Editing an antibody Fv against a bacterial antibiotic biosynthesis monooxygenase

Target monooxygenase: MMTIVTHVHLREGAERDWDAAMRTRLSAARKASGWVGGQLLRPADKPDRRVIVGTWRARANWEAWHHDPQFTETRQRLDGLESAPAEHWWHDVVLDVRKASTPPPPSSKSPSKRRAKGKTKSPRRSSA

Starting Fv: VH: QVQLVQSGAEVKKPGSSVKVSCKASGYTSKDYAIHWVRQAPGQGLEWMGIIFPAADIPYYNQRFKGRVTITADESTSTAYMELSSLRSEDTAVYYCARSHLSKRPLEYWGQGTLVTVSS VL: DIVMTQTPLSLSVTPGQPASISCRSSQSFVYSYDGTNLHWYLQKPGQSPQLLIYKVSNRASGVPDRFSGSGSGTDFTLKISRVEAEDVGVYYCMQSRGGQHTFGQGTKLEIK

The predicted pose of the binder on its target:
Amino acid sequence: MMTIVTHVHLREGAERDWDAAMRTRLSAARKASGWVGGQLLRPADKPDRRVIVGTWRARANWEAWHHDPQFTETRQRLDGLESAPAEHWWHDVVLDVRKASTPPPPSSKSPSKRRAKGKTKSPRRSSA
Amino acid sequence: QVQLVQSGAEVKKPGSSVKVSCKASGYTSKDYAIHWVRQAPGQGLEWMGIIFPAADIPYYNQRFKGRVTITADESTSTAYMELSSLRSEDTAVYYCARSHLSKRPLEYWGQGTLVTVSS
Amino acid sequence: DIVMTQTPLSLSVTPGQPASISCRSSQSFVYSYDGTNLHWYLQKPGQSPQLLIYKVSNRASGVPDRFSGSGSGTDFTLKISRVEAEDVGVYYCMQSRGGQHTFGQGTKLEIK
């Protein structure tokens, strides 16, 4: 299992358009083979920055996603909105520790996923 | 050191299929892709497609739509390219090439496989 | 599809002299998410292609420093500062942006 952390630098004034395009990309990535989960983050004190945390079954799934038409379709919308090449950091997941959660009320169905819900991600960089 | 060894030359009739193999030897990471590239006699290089063996996901040059199938068997470190409905224009040397997934595209190349399609 | 156009298609160079090969893309590489995916390959006579330069300007392992790459946008250049006999062959640029990969037509380098 591979977690990719991607650092993105936005051009001034590009934040809204970039976020809209990336939301589209992340919606498509949720259906990609090997997608596990992720987050789109904005550093609290750096409004021109974004961080994508994406987890895939293997790095090869993340790389293959970059050849998918839905990924390449959004590339044109993102081109010109970033002020520098994104930085990718690939991590093997060596330990995944989570706070124990309270069981849902008896009238609700149990969650079946082993990964966190509320996924964020750009497939290129959410999986990054 | 990675080496890519391809299957031997083939002579085929129009309308038939060919399947070329590409076996990797030497230790490398699992983070790789295999490309297929062909070169007609006296011509340039033409990219045919890619597979990510760990993900088992191929992508193809749209020019070959429906005629090319790329597969991989990670347990034997072997990739395959099958080209169907062969035409005389498909006469070429077929190369496999290996990329590390992050940085160096088509860094290692096989020796090439000559496929001759004669009517 | 992105079309890659090389000029010249053929070069004849006196040993020790410089050589320059241009590659022009039909689409701009103004900014790419993962860098500028423009690469150079050499195919020596009777051999498989070999990687020379990746991502515009990075030399592959074992490539002499007389080889250099540069460029941006649509225009890219491979330079050989001092051509040697072992440099003969066909030079290809290649783009790997997105889901499609495209080679230039090739530039044949010969010794005069």

The site centred on a largely helical stretch of the target, from R59 to R75. At the start, CDR-H2 lay against A60, N61, E63, A64, H67 and D68, while CDR-H3 covered R59, A60 and E63. CDR-L3 met R75 and D79, and CDR-L1 reached toward A84, P85, A86 and H88.

Binder residues carry VH or VL, and unprefixed residues are the target's. Numbering is sequential along each chain. All structures and binding effects came from computation, not experiment.

1. For the VL Y31T + VL S32T candidate, predicted binding strength held about level. VL T31 gave up the tyrosine's contact with A84 and P85, and VL T32, like the serine, only grazed the target. VH R104 gained a salt bridge to E63, so the tyrosine may have been dispensable or its loss offset. The starting design remained the parent sequence.

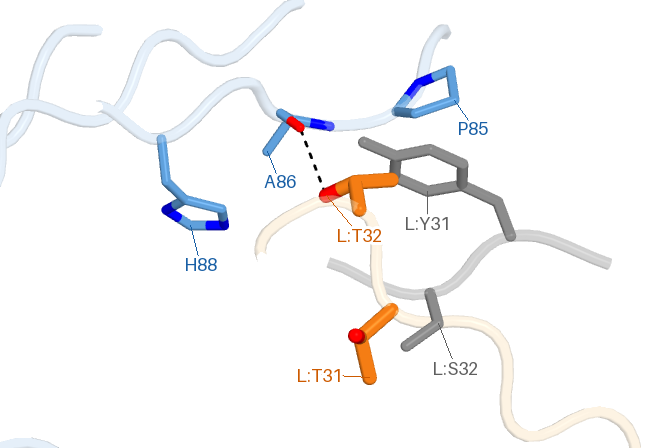
VL Y31T + VL S32T near P85, A86 and H88, with old side chains gray, new ones orange and target residues blue. The close-ups each come from a single predicted structure, whose polar contacts are dashed; the description keeps to bonds found in a majority of the models.

2. Owing to VH I50T + VL Y31M + VL R97L, the modelled complex weakened sharply, and the edits were dropped. VH I50 had rested on H67, VL Y31 on A84 and P85, and VL R97 had paired with D79. No reliable pose emerged. Losing hydrophobic cover for H67 or the salt bridge could have mattered, but neither was isolated.

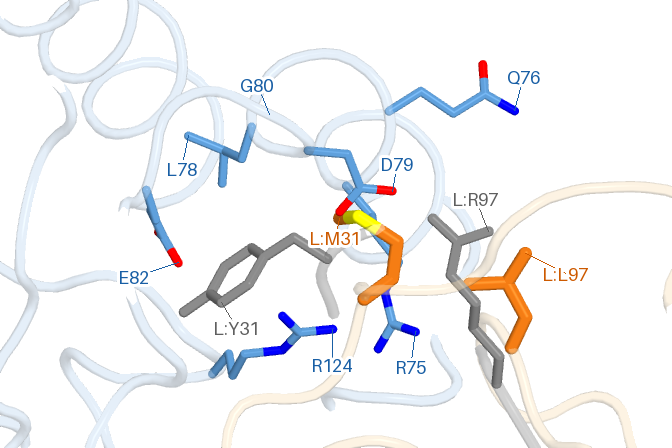
VL Y31M + VL R97L laid onto the earlier pose, near R75, D79 and E82.

3. The predicted interaction between the target and the VH A55W + VH Y59S + VL H101T candidate suffered badly. It could not be placed with confidence and was discarded. Tryptophan may have crowded A60 and N61, where alanine had fitted. Serine probably could not replace VH Y59, which had hydrogen-bonded to the A64 backbone and lain against H67 and D68.

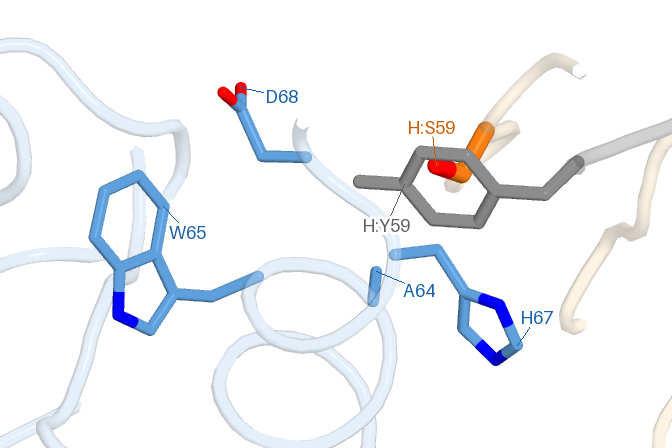
VH Y59S with A64, W65, H67 and D68.

4. Against the target, VH L101I + VL Y31Q + VL G35N was predicted to perform on par with the parent sequence, which was retained. Despite a shifted pose, isoleucine covered R59, A60 and E63 as the similarly hydrophobic leucine had. VL Q31 lost A84 and P85, and VL N35 only brushed R124.

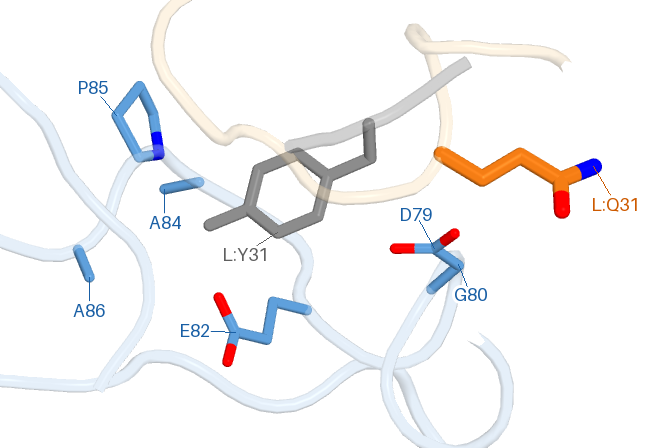
VL Y31Q with E82, A84, P85 and A86.

5. Under VL Y31Q + VL G98Q, the computed interface became neither stronger nor weaker. The pose moved, VL Q31 left A84 and P85, and VL Q98 only skimmed H66, T72 and R75, much as glycine had. The salt bridge from VH R104 to E63 appeared again without a net gain, and neither edit was kept.

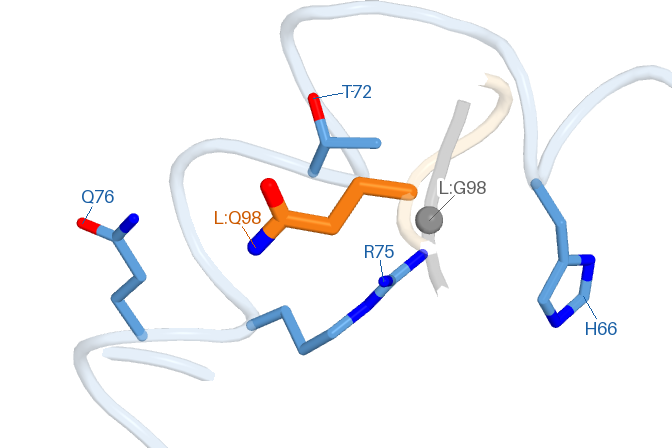
VL G98Q with H66, T72, R75 and Q76.

6. For VL Y31D + VL R97Y, expected binding strength stayed about the same, leaving the parent sequence in place. VL Y97 still lay against R75 and gained a backbone hydrogen bond with it. Losing the arginine removed both a like-charge pairing with R75 and the salt bridge to D79, effects that may have cancelled. VL D31 left A84 and P85 and hardly reached R124.

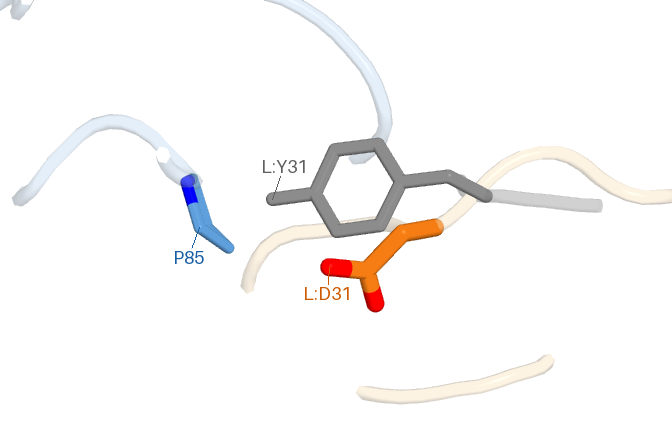
VL Y31D near P85, with the old binder laid onto the new pose.

7. With VH L101I + VL Y31Q + VL Y33D, the modelled complex held together about as before, and nothing was carried forward. In a shifted pose, VH I101 kept A60 and E63 but lost R59, and VL Q31 had no lasting contact. VL D33 stayed against A86 and H88 and hydrogen-bonded to H88, perhaps making up for the missing ring.

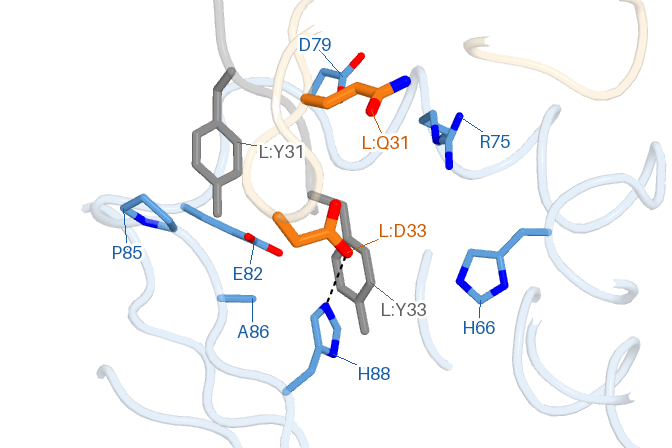
VL Y33D + VL Y31Q with R75, P85, A86 and H88.

8. The target's predicted interaction with VH F52M + VL Y33Q + VL G99N deteriorated greatly, so the parent sequence stood. No dependable pose was found. VH F52 had spanned E63, A64 and H67, and flexible methionine may have been a poor substitute for its flat ring. However, VL Y33 had also touched A86 and H88, and VL N99 added bulk near H66 and H67.

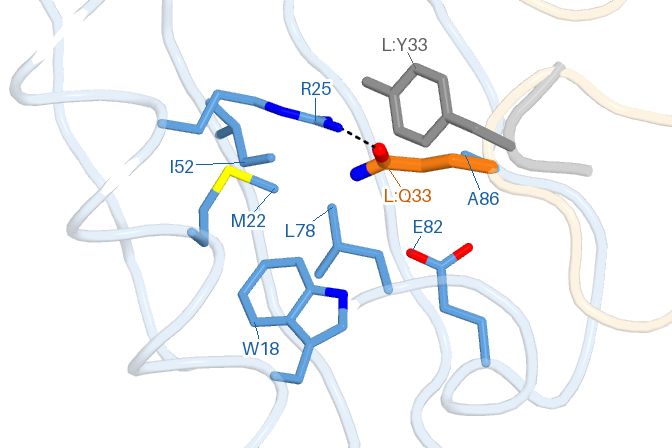
VL Y33Q with W18, M22, R25, E82 and A86.

9. Against the target, VH L101F + VL G98S was predicted to perform far better than the parent sequence, and replaced it. VH F101 met R59, A60 and E63 as leucine had, but its broad ring plausibly covered the alanine and the neighbouring side-chain carbons more fully. Where glycine had made only glancing contacts, VL S98 rested on F71 and formed a backbone hydrogen bond with R75. VH R104 also paired with E63. Either edit, or both, could have driven the gain.

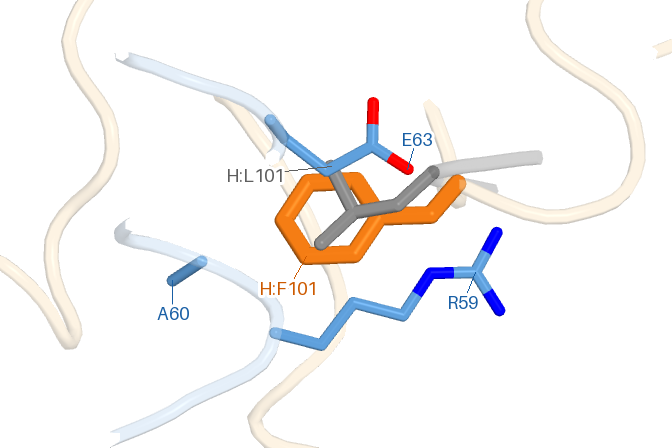
VH L101F with R59, A60 and E63.

10. Under VL Y33D + VL H101P, the computed interface was about as strong as before, and the edits were not adopted. VL D33 exchanged the tyrosine's packing against H88 for faint contacts, and proline lost the histidine's hydrogen bond to H67. The shifted pose may have compensated, bringing VL Y31 onto R75 and VL R97 onto H66.

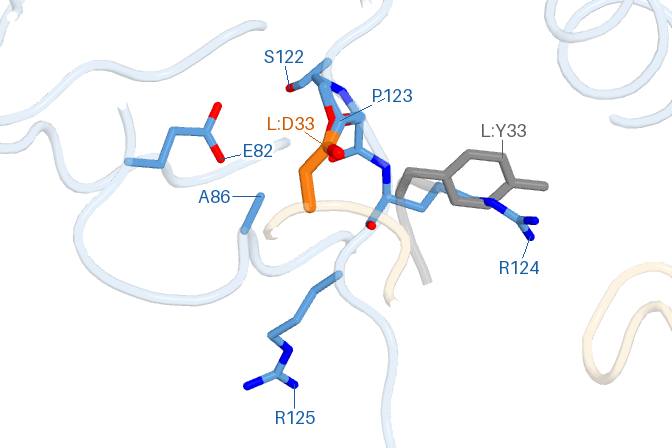
VL Y33D near E82, A86 and R125, with the old binder laid onto the new pose.

11. For VH I50M + VL S32I, predicted binding strength fell steeply, and the candidate was set aside. Methionine still touched H67, but the pose moved and VL H101 lost its hydrogen bond to that residue. VL position 32 had no stable contact before or after. This suggested, without proving, that the branched shape of VH I50 mattered at H67.

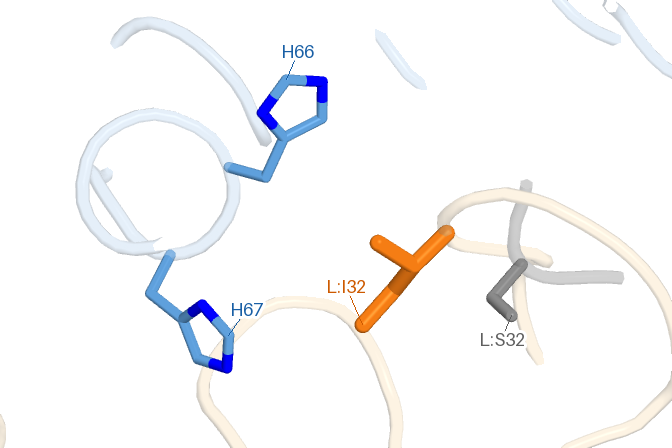
VL S32I with H66 and H67.

12. Owing to VH I57F + VL Y31V + VL S32R, the modelled complex weakened, and the parent sequence stayed. VH I57 had sat against A64, whereas phenylalanine found no lasting contact in the shifted pose, perhaps because it was too bulky. VL V31 only brushed P85, and VL R32 reached A128 at the target's very end.

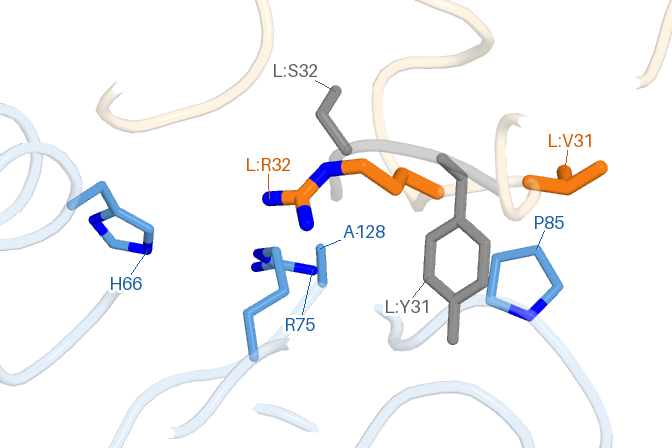
VL S32R + VL Y31V near R75, P85 and A128, with the old binder laid onto the new pose.

13. The predicted interaction between the target and VH I50Q + VH F52M + VL S32G suffered heavily. There was no trustworthy pose, and the edits were discarded. VL S32 had made no stable contact, so the likelier cause was losing the isoleucine and aromatic ring that together covered H67.

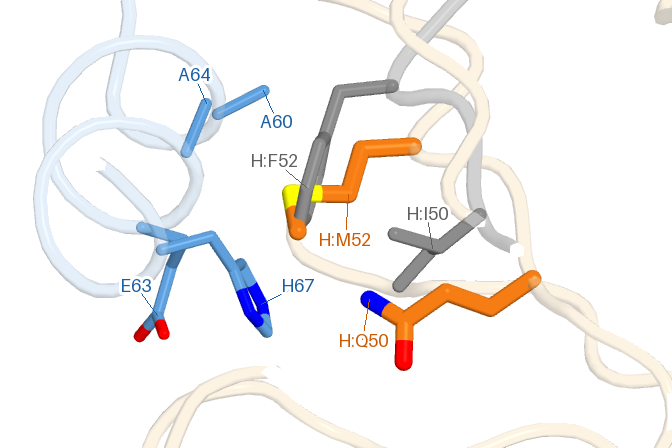
VH F52M + VH I50Q with A60, E63, A64 and H67.

14. Against the target, VH F101Q + VL Q100W was predicted to perform far worse than the parent sequence, and was dropped. Its pose was too uncertain to interpret. Polar glutamine may have failed to replace the ring over R59, A60 and E63, or tryptophan may have crowded R75, which VL Q100 had only skimmed.

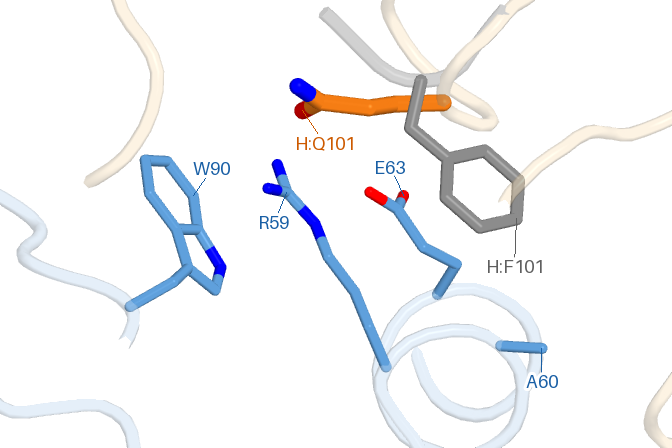
VH F101Q with R59, A60, E63 and W90.

15. Under VH R104K + VH P105A + VL Y31D, the computed interface became stronger, and this candidate became the parent sequence. Lysine kept the salt bridge to E63, although it sat near the positive R59. Neither VH position 105 nor VL position 31 had a steady contact before or after, while VL Y33 gained packing against H66. Removing proline may have let CDR-H3 settle differently, but the contacts did not clearly explain the gain.

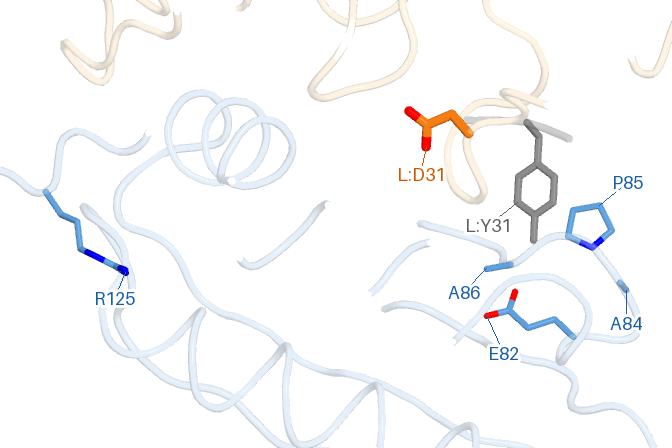
VL Y31D with E82, A84, P85, A86 and R125.

16. For VH A55H + VL R97D, expected binding strength shrank greatly, and neither edit was kept. Histidine hydrogen-bonded to N61 and touched S33 and A64, but lost alanine's contact with A60. VL D97 scarcely reached R75 despite its complementary charge. As the pose shifted, VH I57 left A64 and VL H101 lost its hydrogen bond to H67. New backbone hydrogen bonds from VL G99 to H66 and H67 apparently did not compensate.

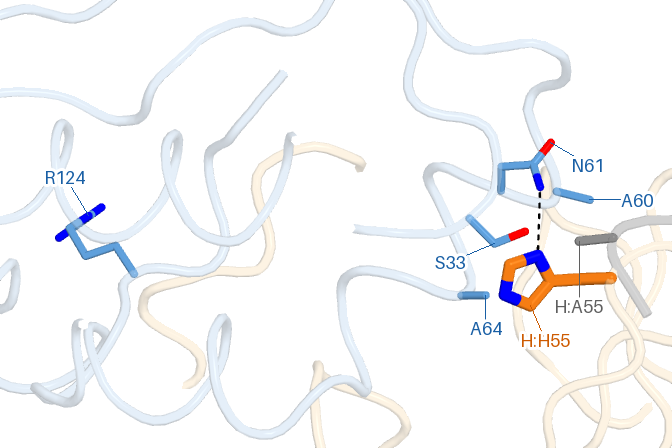
VH A55H with S33, A60, N61 and A64.

17. Owing to VH F101L + VH A105P, the modelled complex weakened sharply, so both reversions were rejected. Leucine still met R59, A60 and E63, and proline, like alanine, had no stable contact. Elsewhere, VL Y33 lost a hydrogen bond to E63. The result pointed to the aromatic ring, the proline-free loop or both, without separating them.

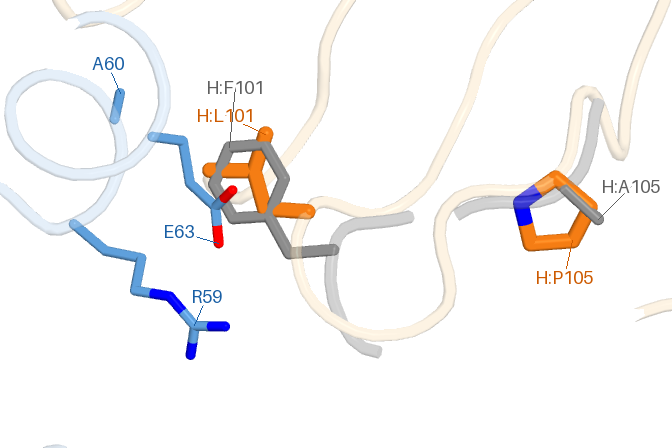
VH F101L + VH A105P with R59, A60 and E63.

The best design overall was candidate 15, carrying VH L101F + VH R104K + VH P105A + VL Y31D + VL G98S. It had a confidently modelled interface and was predicted to bind far better than the start.

Final Fv: VH: QVQLVQSGAEVKKPGSSVKVSCKASGYTSKDYAIHWVRQAPGQGLEWMGIIFPAADIPYYNQRFKGRVTITADESTSTAYMELSSLRSEDTAVYYCARSHFSKKALEYWGQGTLVTVSS VL: DIVMTQTPLSLSVTPGQPASISCRSSQSFVDSYDGTNLHWYLQKPGQSPQLLIYKVSNRASGVPDRFSGSGSGTDFTLKISRVEAEDVGVYYCMQSRSGQHTFGQGTKLEIK

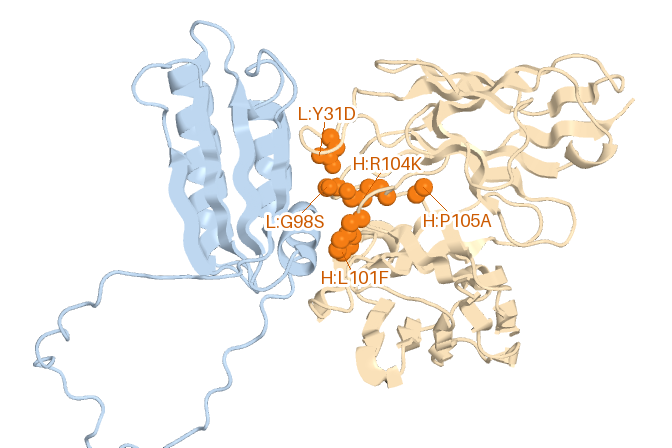
The whole final complex, with the target pale blue, the binder pale orange and side chains that differ from the start as orange spheres.

For this target, the predictions favored close hydrophobic cover from R59 to H67. That meant aromatic rings at VH F52, VH Y59 and VH F101, branched side chains at VH I50 and VH I57, and a small one at VH A55. Around that core, they favored a positive VH K104 facing E63, with alanine next to it at VH 105, and a small VL S98 beside H66 and R75.

VL Y33 and VL H101 supplied hydrogen bonds to E63 and H67, although an earlier parent sequence tolerated replacing both. VL position 31 accepted several polar residues. The changes to avoid were added bulk at VH 55 or VH 57, flexible or polar replacements at VH 50 or VH 52, and loss of the rings at VH 59 or VH 101. Because every candidate combined edits, each of these preferences remains an inference.